Mutating an antibody Fv against the ribonuclease P protein

The target was a bacterial ribonuclease P protein component.

Target sequence: MKRKFRLRKSTEFQRVRRYGSSFAHPLIVLLALPNEQEFSRFGIAAGRSLGNAVHRNRAKRLMRAALQPLFRHVAPGWDVLLIARKPLLGASFPQIQSALSELSTRAKILTNAR

Starting Fv, with heavy (H:) and light (L:) chains each numbered sequentially: VH: QVQLQESGAELVRPGASVKLSCKASGYTFTMPYVNWVKQRPGQGLEWIGNIDTYDGSTNYNQKFKDKATLTVDKSSNTAYIQLSSPTSEDSAVYYCTRGDTPLDYWGQGTTLTVSA VL: DIQLTQSPALMSASPGEKVTMTCSASSSVFYMYWYQQKPRSSPKPWIYLTSRLESGVPARFSGSGSGTSYSLTISSMEAEDAATYYCQQNRDGLKTFGGGTKLELK

Folding the sequences together gives this model.
């Protein structure tokens, strides 16, 4: 994922946490906030509740991989924060993909959303 | 089809704890939050708090933190609100709602009357 | 806590009139959400993300605003629009509602 499509600074993550709409799934929490860009940006987080750094990094890698096929279907102009929840580490990859798809639909951030 | 069925109207004396229920159907209960909202005549809507239906974690409006306790029973797809030490100020319609923003489905409301 | 003040608390409009009601926040929010409530019914989502209409909401409704000042507008009043409208914000996951604007048919 190109650098311009990432939330990078802690202030950007905090802005989405503070002002974004939140959508919960057992595996993932999705927060979405419109931005003023011609493209969407994505941030990925994993809390300390998931365990050590190995577990947290694995959760982030899984979410990045699951996001890749969905990325082009997200409408432009969204800042999206994905927060891994502990059950994600025990989920199959298709279950993680399904969770992202469900959350994106509920958040109305896909290209077919009005 | 999504439904949130709330328990029936309650009449209680001041100080007698009360527990209201909200039974969900037509969707996966453990996915969205459940919220509770209070409505008194002429006072509009007040958000009490929400509960993560998967892990039971809660977020409360500070005004209600010592008044309300939110719980869920995943086996029956039911959310609960317990009101401690009710007073006449607690007489209201209580709604359960699904989601976060917007609160996309609302129960029919439960009328609670606290009278001496 | 962010307090939301809706104005006016009560208003009337004849069929065909333009209606505008406001929602003022005590601190900056990013989005405003609006709900319609008719007597003996629970509130319904009406406008989300300040300006986007929920499914089934007539096109005569619109929402606008930013920062601390938001509004709901009906371009041409119809009898079915008589209801109470509530604004709601969600900053930091903490939801607060305005006191409501009751819109009556004149």
């Amino acid at each position: 994922m190109k650098r311009k499509f990432r939330l990078r600074k802690s202030t950007e993550f905090q802005r989405v946490r503070r002002y974004g709409s939140s959508f919960a799934h057992p595996l993932i929490v999705l927060l979405a906030l419109p931005n003023e860009q011609e493209f969407s940006r994505f941030g990925i987080a994993a809390g300390r509740s998931l365990g050590n750094a190995v577990h947290r990094n694995r959760a982030k890698r899984l979410m990045r991989a699951a996001l890749q096929p969905l990325f082009r279907h997200v409408a432009p102009g969204w800042d999206v924060l994905l927060i891994a929840r502990k059950p994600l580490l025990g989920a199959s990859f298709p279950q993680i993909q399904s969770a992202l798809s469900e959350l994106s639909t509920r958040a109305k951030i896909l290209t077919n959303a009005r | 089809q999504v439904q949130l069925q709330e328990s029936g109207a309650e009449l209680v004396r001041p100080g007698a704890s009360v527990k209201l229920s909200c039974k969900a159907s037509g969707y996966t209960f453990t996915m969205p939050y459940v919220n509770w909202v209070k409505q008194r005549p002429g006072q509009g809507l007040e958000w009490i708090g929400n509960i993560d239906t998967y892990d039971g974690s809660t977020n409360y409006n500070q005004k209600f933190k010592d008044k309300a306790t939110l719980t869920v029973d995943k086996s029956s797809n039911t959310a609960y609100i317990q009101l401690s030490s009710p007073t006449s100020e607690d007489s209201a319609v209580y709604y359960c709602t699904r989601g976060d923003t917007p609160l996309d489905y609302w129960g029919q409301g439960t009328t609670l009357t606290v009278s001496a | 806590d962010i307090q939301l003040t809706q104005s006016p608390a009560l208003m009337s409009a004849s069929p065909g009139e333009k209606v505008t009601m406001t929602c003022s926040a005590s601190s900056s929010v990013f989005y405003m959400y609006w709900y319609q409530q008719k007597p003996r019914s629970s509130p319904k989502p009406w406008i989300y993300l300040t300006s986007r209409l929920e499914s089934g909401v007539p096109a005569r409704f619109s929402g606008s605003g930013s920062g601390t000042s938001y509004s709901l507008t009906i371009s041409s009043m119809e009898a079915e629009d008589a209801a109470t409208y509530y604004c709601q914000q969600n900053r930091d996951g903490l939801k607060t509602f305005g006191g409501g604007t009751k819109l009556e048919l004149k």

All structures and binding outcomes here were predicted from modeled interfaces, and none was measured.

The first trial, H:Tyr54Gly in CDR-H2, was expected to reduce affinity. The tyrosine had rested against target Pro26 and Pro87, and the variant could not be placed reliably. Aromatic rings pair well with prolines, so removing the side chain probably cost a useful contact.

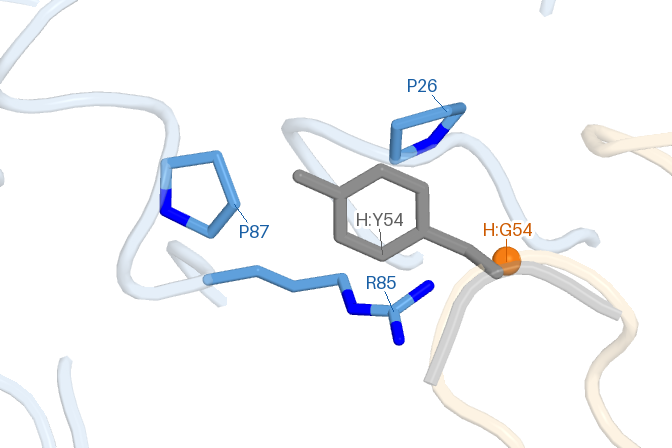
H:Tyr54Gly overlaid on the parent pose near target Pro26, Arg85 and Pro87, with the old side chain gray, the new one orange and target residues blue. Here and below, any dashes link polar atoms that lie close in one sampled model; the text counts only contacts that most of the models share.

With H:Asp100Asn in CDR-H3, computed binding went down sharply. The aspartate had hydrogen-bonded to target Ser22, including its backbone, whereas the variant's pose was uncertain. Asparagine is similar in size, which suggested that the charge or the hydrogen-bond-accepting oxygens mattered.

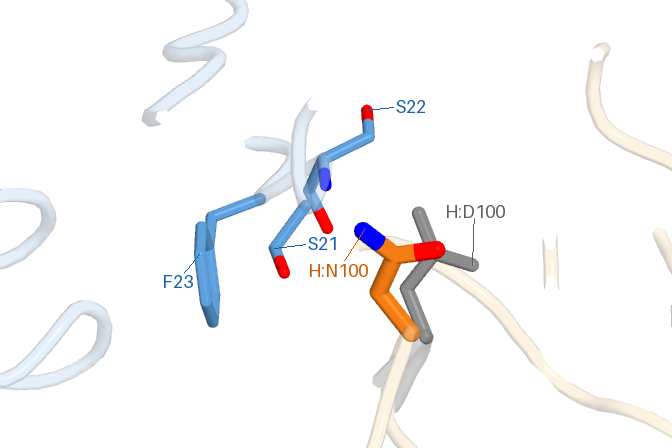
H:Asp100Asn overlaid on the parent pose near target Ser21, Ser22 and Phe23.

L:Phe30Asp in CDR-L1 was expected to reduce affinity greatly. The phenylalanine had lain against target Arg15, Tyr19 and Leu33, and no dependable pose emerged with aspartate. An acid might seem a natural partner for Arg15, but apparently could not replace the ring's broad surface.

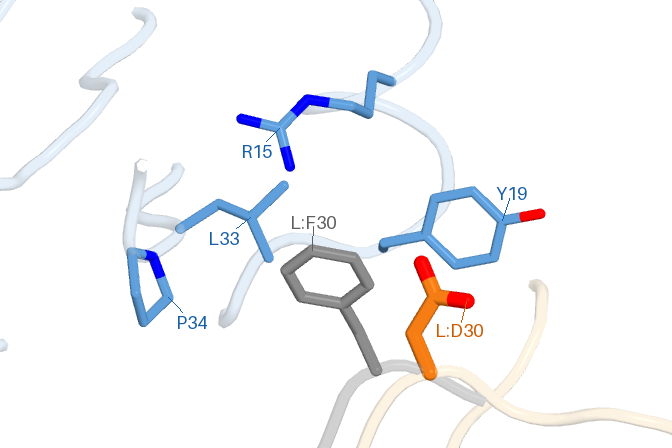
L:Phe30Asp near target Arg15, Tyr19, Leu33 and Pro34.

L:Phe30His sent computed binding up. Histidine gave up the packing on target Leu33 but stayed against Tyr19 and hydrogen-bonded to Arg15. A flat ring with polar atoms plausibly suited this partly aromatic, partly polar patch of helix. The variant became the parent sequence.

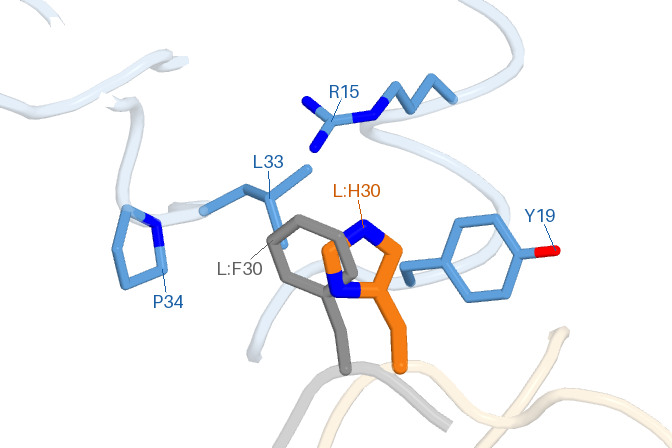
L:Phe30His near target Arg15, Tyr19, Leu33 and Pro34.

For L:Arg91Trp in CDR-L3, computed binding went down steeply. The arginine had packed against target Arg18 and Tyr19, despite sharing Arg18's positive charge. Tryptophan removed that charge but left the pose unresolved, perhaps because a rigid ring could not fit where a flexible chain had.

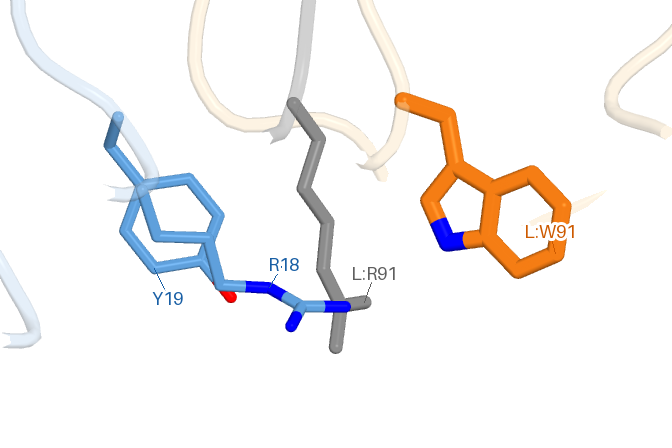
L:Arg91Trp near target Arg18 and Tyr19.

L:Tyr31Trp in CDR-L1 was expected to reduce affinity substantially. Tryptophan kept the tyrosine's contacts with target Leu33 and Pro34, reached Trp78 and hydrogen-bonded to the Tyr19 backbone. L:His30 also gained contact with Leu33, while L:Leu49 lost Pro34. The larger ring may have crowded its neighbors, but the contacts did not explain so large a drop.

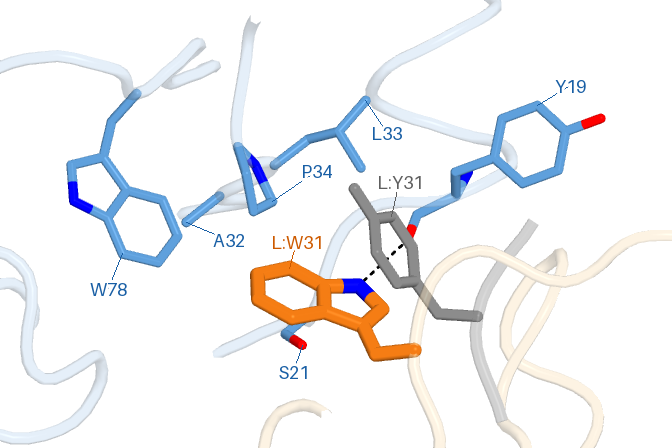
L:Tyr31Trp near target Tyr19, Leu33, Pro34 and Trp78.

Computed binding went down with L:His30Val. Valine still touched target Tyr19 but could not make histidine's hydrogen bond to Arg15. Together with the phenylalanine and aspartate results, this suggested that the position favored a ring and polarity in combination.

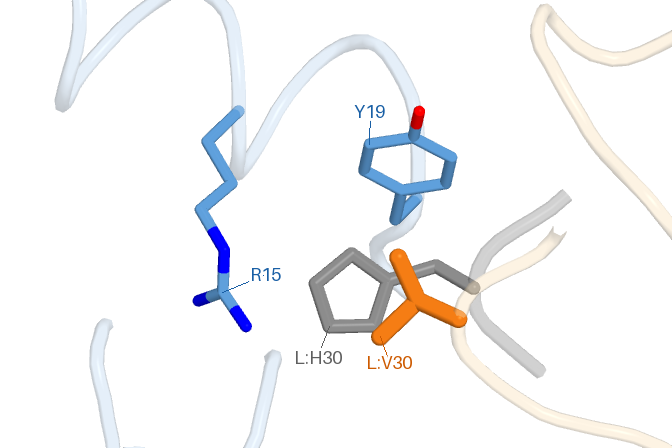
L:His30Val near target Arg15 and Tyr19.

L:Asp92Glu in CDR-L3 brought a large expected reduction in affinity. The aspartate had packed against target Arg18, forming both a salt bridge and a backbone-to-backbone hydrogen bond with it. Glutamate kept the charge yet yielded no trustworthy pose, so its extra methylene may have upset a closely fitted geometry.

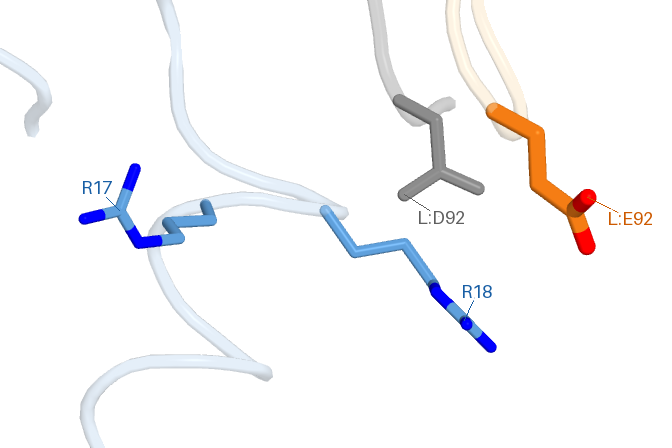
L:Asp92Glu near target Arg17 and Arg18.

L:Asp92Trp also drove computed binding far down. Tryptophan could not replace the salt bridge to target Arg18, and the placement was again uncertain. Both substitutions were consistent with a need for a short acidic side chain.

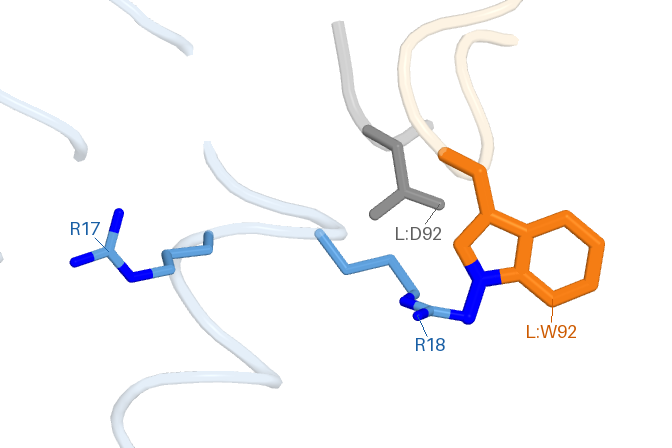
L:Asp92Trp near target Arg17 and Arg18.

H:Met31Ile in CDR-H1 was expected to enhance affinity. In the parent sequence, methionine only grazed target Ala24 and Arg106. Isoleucine brushed these as well as Pro26 and Glu102. Such faint contacts explained little, though the stiffer, branched side chain may have steadied the loop. The mutation joined L:Phe30His in the parent sequence.

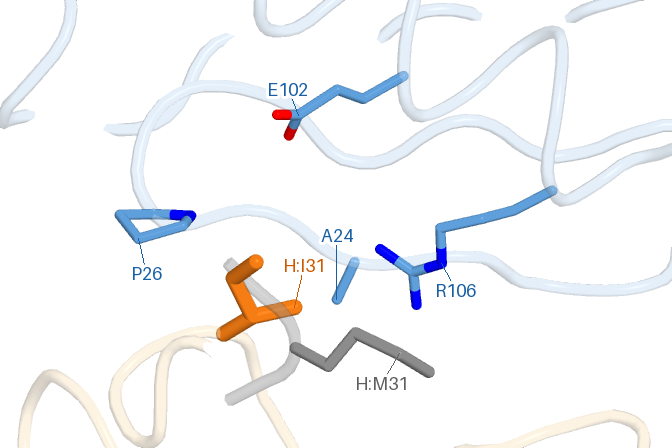
H:Met31Ile near target Ala24, Pro26, Glu102 and Arg106.

With L:Arg91Tyr, computed binding went down a long way. Tyrosine preserved the packing on target Arg18 and Tyr19, but neighboring L:Asp92 no longer packed against Arg18. As with tryptophan, a ring may have fitted this loop poorly enough to outweigh any relief from charge repulsion.

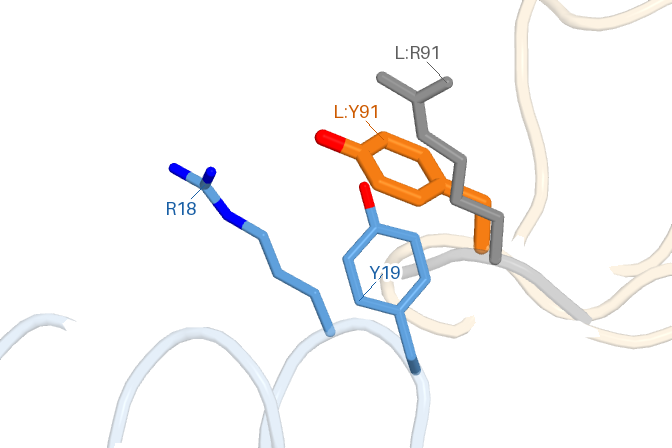
L:Arg91Tyr near target Arg18 and Tyr19.

H:Asp52Gln in CDR-H2 was expected to reduce affinity severely. The aspartate had formed a salt bridge with target Arg85, as had H:Asp55, and the variant had no well-defined pose. Glutamine is neutral and longer, so the lost charge, the added length or both could have been responsible.

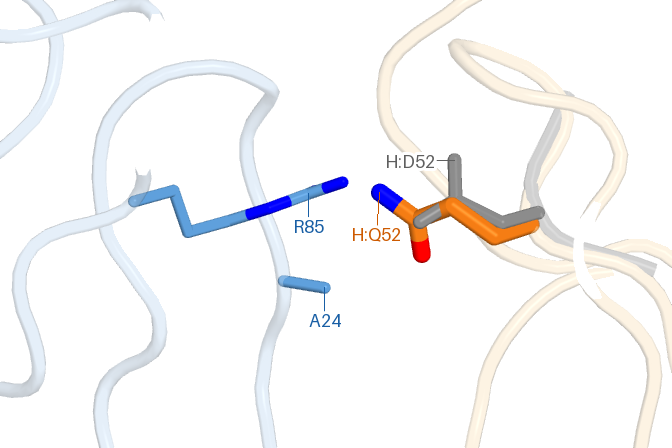
H:Asp52Gln overlaid on the parent pose near target Ala24 and Arg85.

L:Tyr31Asn left computed binding essentially unchanged. The tyrosine's packing on target Leu33 and Pro34 gave way to glancing contacts with Tyr19 and Leu33. Given the tryptophan result, this position seemed to tolerate shrinking better than growing. The parent sequence kept its tyrosine.

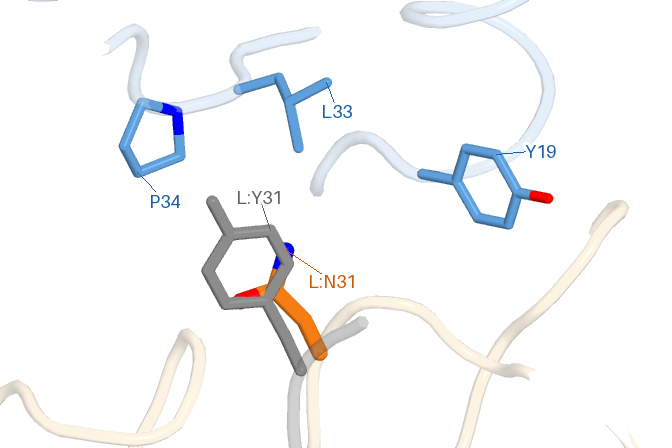
L:Tyr31Asn near target Tyr19, Leu33 and Pro34.

After H:Thr30Gly in CDR-H1, computed binding went down. Both residues merely skimmed target Pro26, but their neighbors' contacts shifted: H:Ile31 settled against target His25 and Pro26, while H:Pro32 lost its packing on Ala24 and His25. Glycine's flexibility may have let the loop slip into a less favorable arrangement.

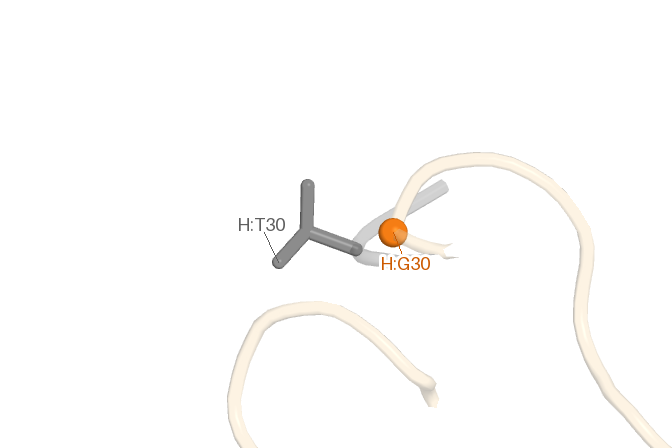
H:Thr30Gly, with no target residue near enough to be drawn.

H:Tyr54Leu was expected to reduce affinity markedly. Leucine held on to target Pro26, which H:Ile31 now packed against too, but lost Pro87. As with glycine, the likely problem was the absence of a ring spanning both prolines. The contacts did not reveal why leucine's penalty was larger.

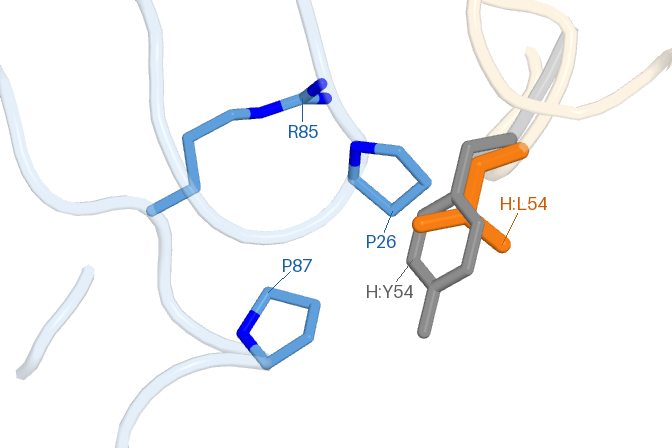
H:Tyr54Leu near target Pro26, Arg85 and Pro87.

Computed binding went up with H:Gly99Phe in CDR-H3. Glycine had made no persistent contact with the target, whereas phenylalanine packed against target Arg106. An aromatic face can lie along an arginine's aliphatic stem or attract its charged tip, so the ring probably exploited underused surface. This mutation was carried forward.

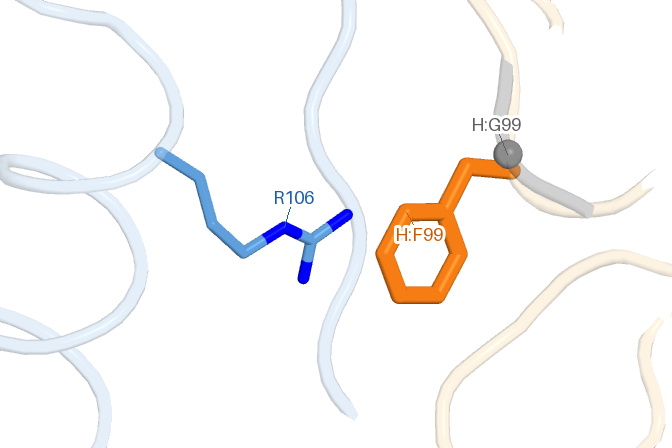
H:Gly99Phe near target Arg106.

The best design combined H:Met31Ile/H:Gly99Phe/L:Phe30His and was expected to have much higher affinity than the starting Fv.

Final sequence: VH: QVQLQESGAELVRPGASVKLSCKASGYTFTIPYVNWVKQRPGQGLEWIGNIDTYDGSTNYNQKFKDKATLTVDKSSNTAYIQLSSPTSEDSAVYYCTRFDTPLDYWGQGTTLTVSA VL: DIQLTQSPALMSASPGEKVTMTCSASSSVHYMYWYQQKPRSSPKPWIYLTSRLESGVPARFSGSGSGTSYSLTISSMEAEDAATYYCQQNRDGLKTFGGGTKLELK

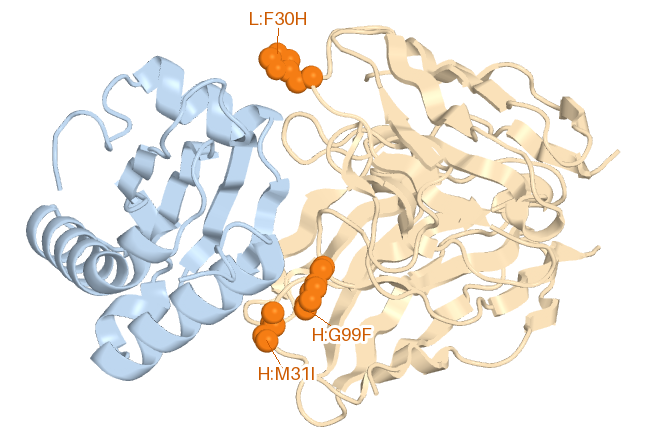
The whole final complex, with the target pale blue, the binder pale orange and side chains that differ from the start shown as orange spheres.

The final interface was confidently modeled, though some details had shifted. L:His30 still packed on target Tyr19 but no longer showed its hydrogen bond to Arg15. H:Asp100 packed on target Ser22, whose backbone now hydrogen-bonded to H:Thr101 instead. Explanations resting on individual hydrogen bonds therefore remained tentative.

For this target, the predictions favored short acids at H:Asp52, facing target Arg85, at L:Asp92, facing Arg18, and at H:Asp100, beside Ser22. They favored rings at H:Tyr54, across target Pro26 and Pro87, and at H:Phe99, against Arg106, with a polar ring at L:His30 against Tyr19. Flexible L:Arg91 was preferred to either aromatic tried, and branched H:Ile31 to methionine. Other contacts persisted without being tested by mutation, including the salt bridges from H:Asp55 to target Arg85 and L:Glu54 to Lys108, and the packing of L:Leu49 and L:Arg52 on target Trp78.

The predictions argued against neutralizing or lengthening the tested aspartates, removing the rings at H:Tyr54 or L:His30, putting a larger ring at L:Tyr31 and placing glycine at H:Thr30. Although the target is rich in arginine, they favored acids only where the fit suited them, and did not reward extra contacts for their own sake.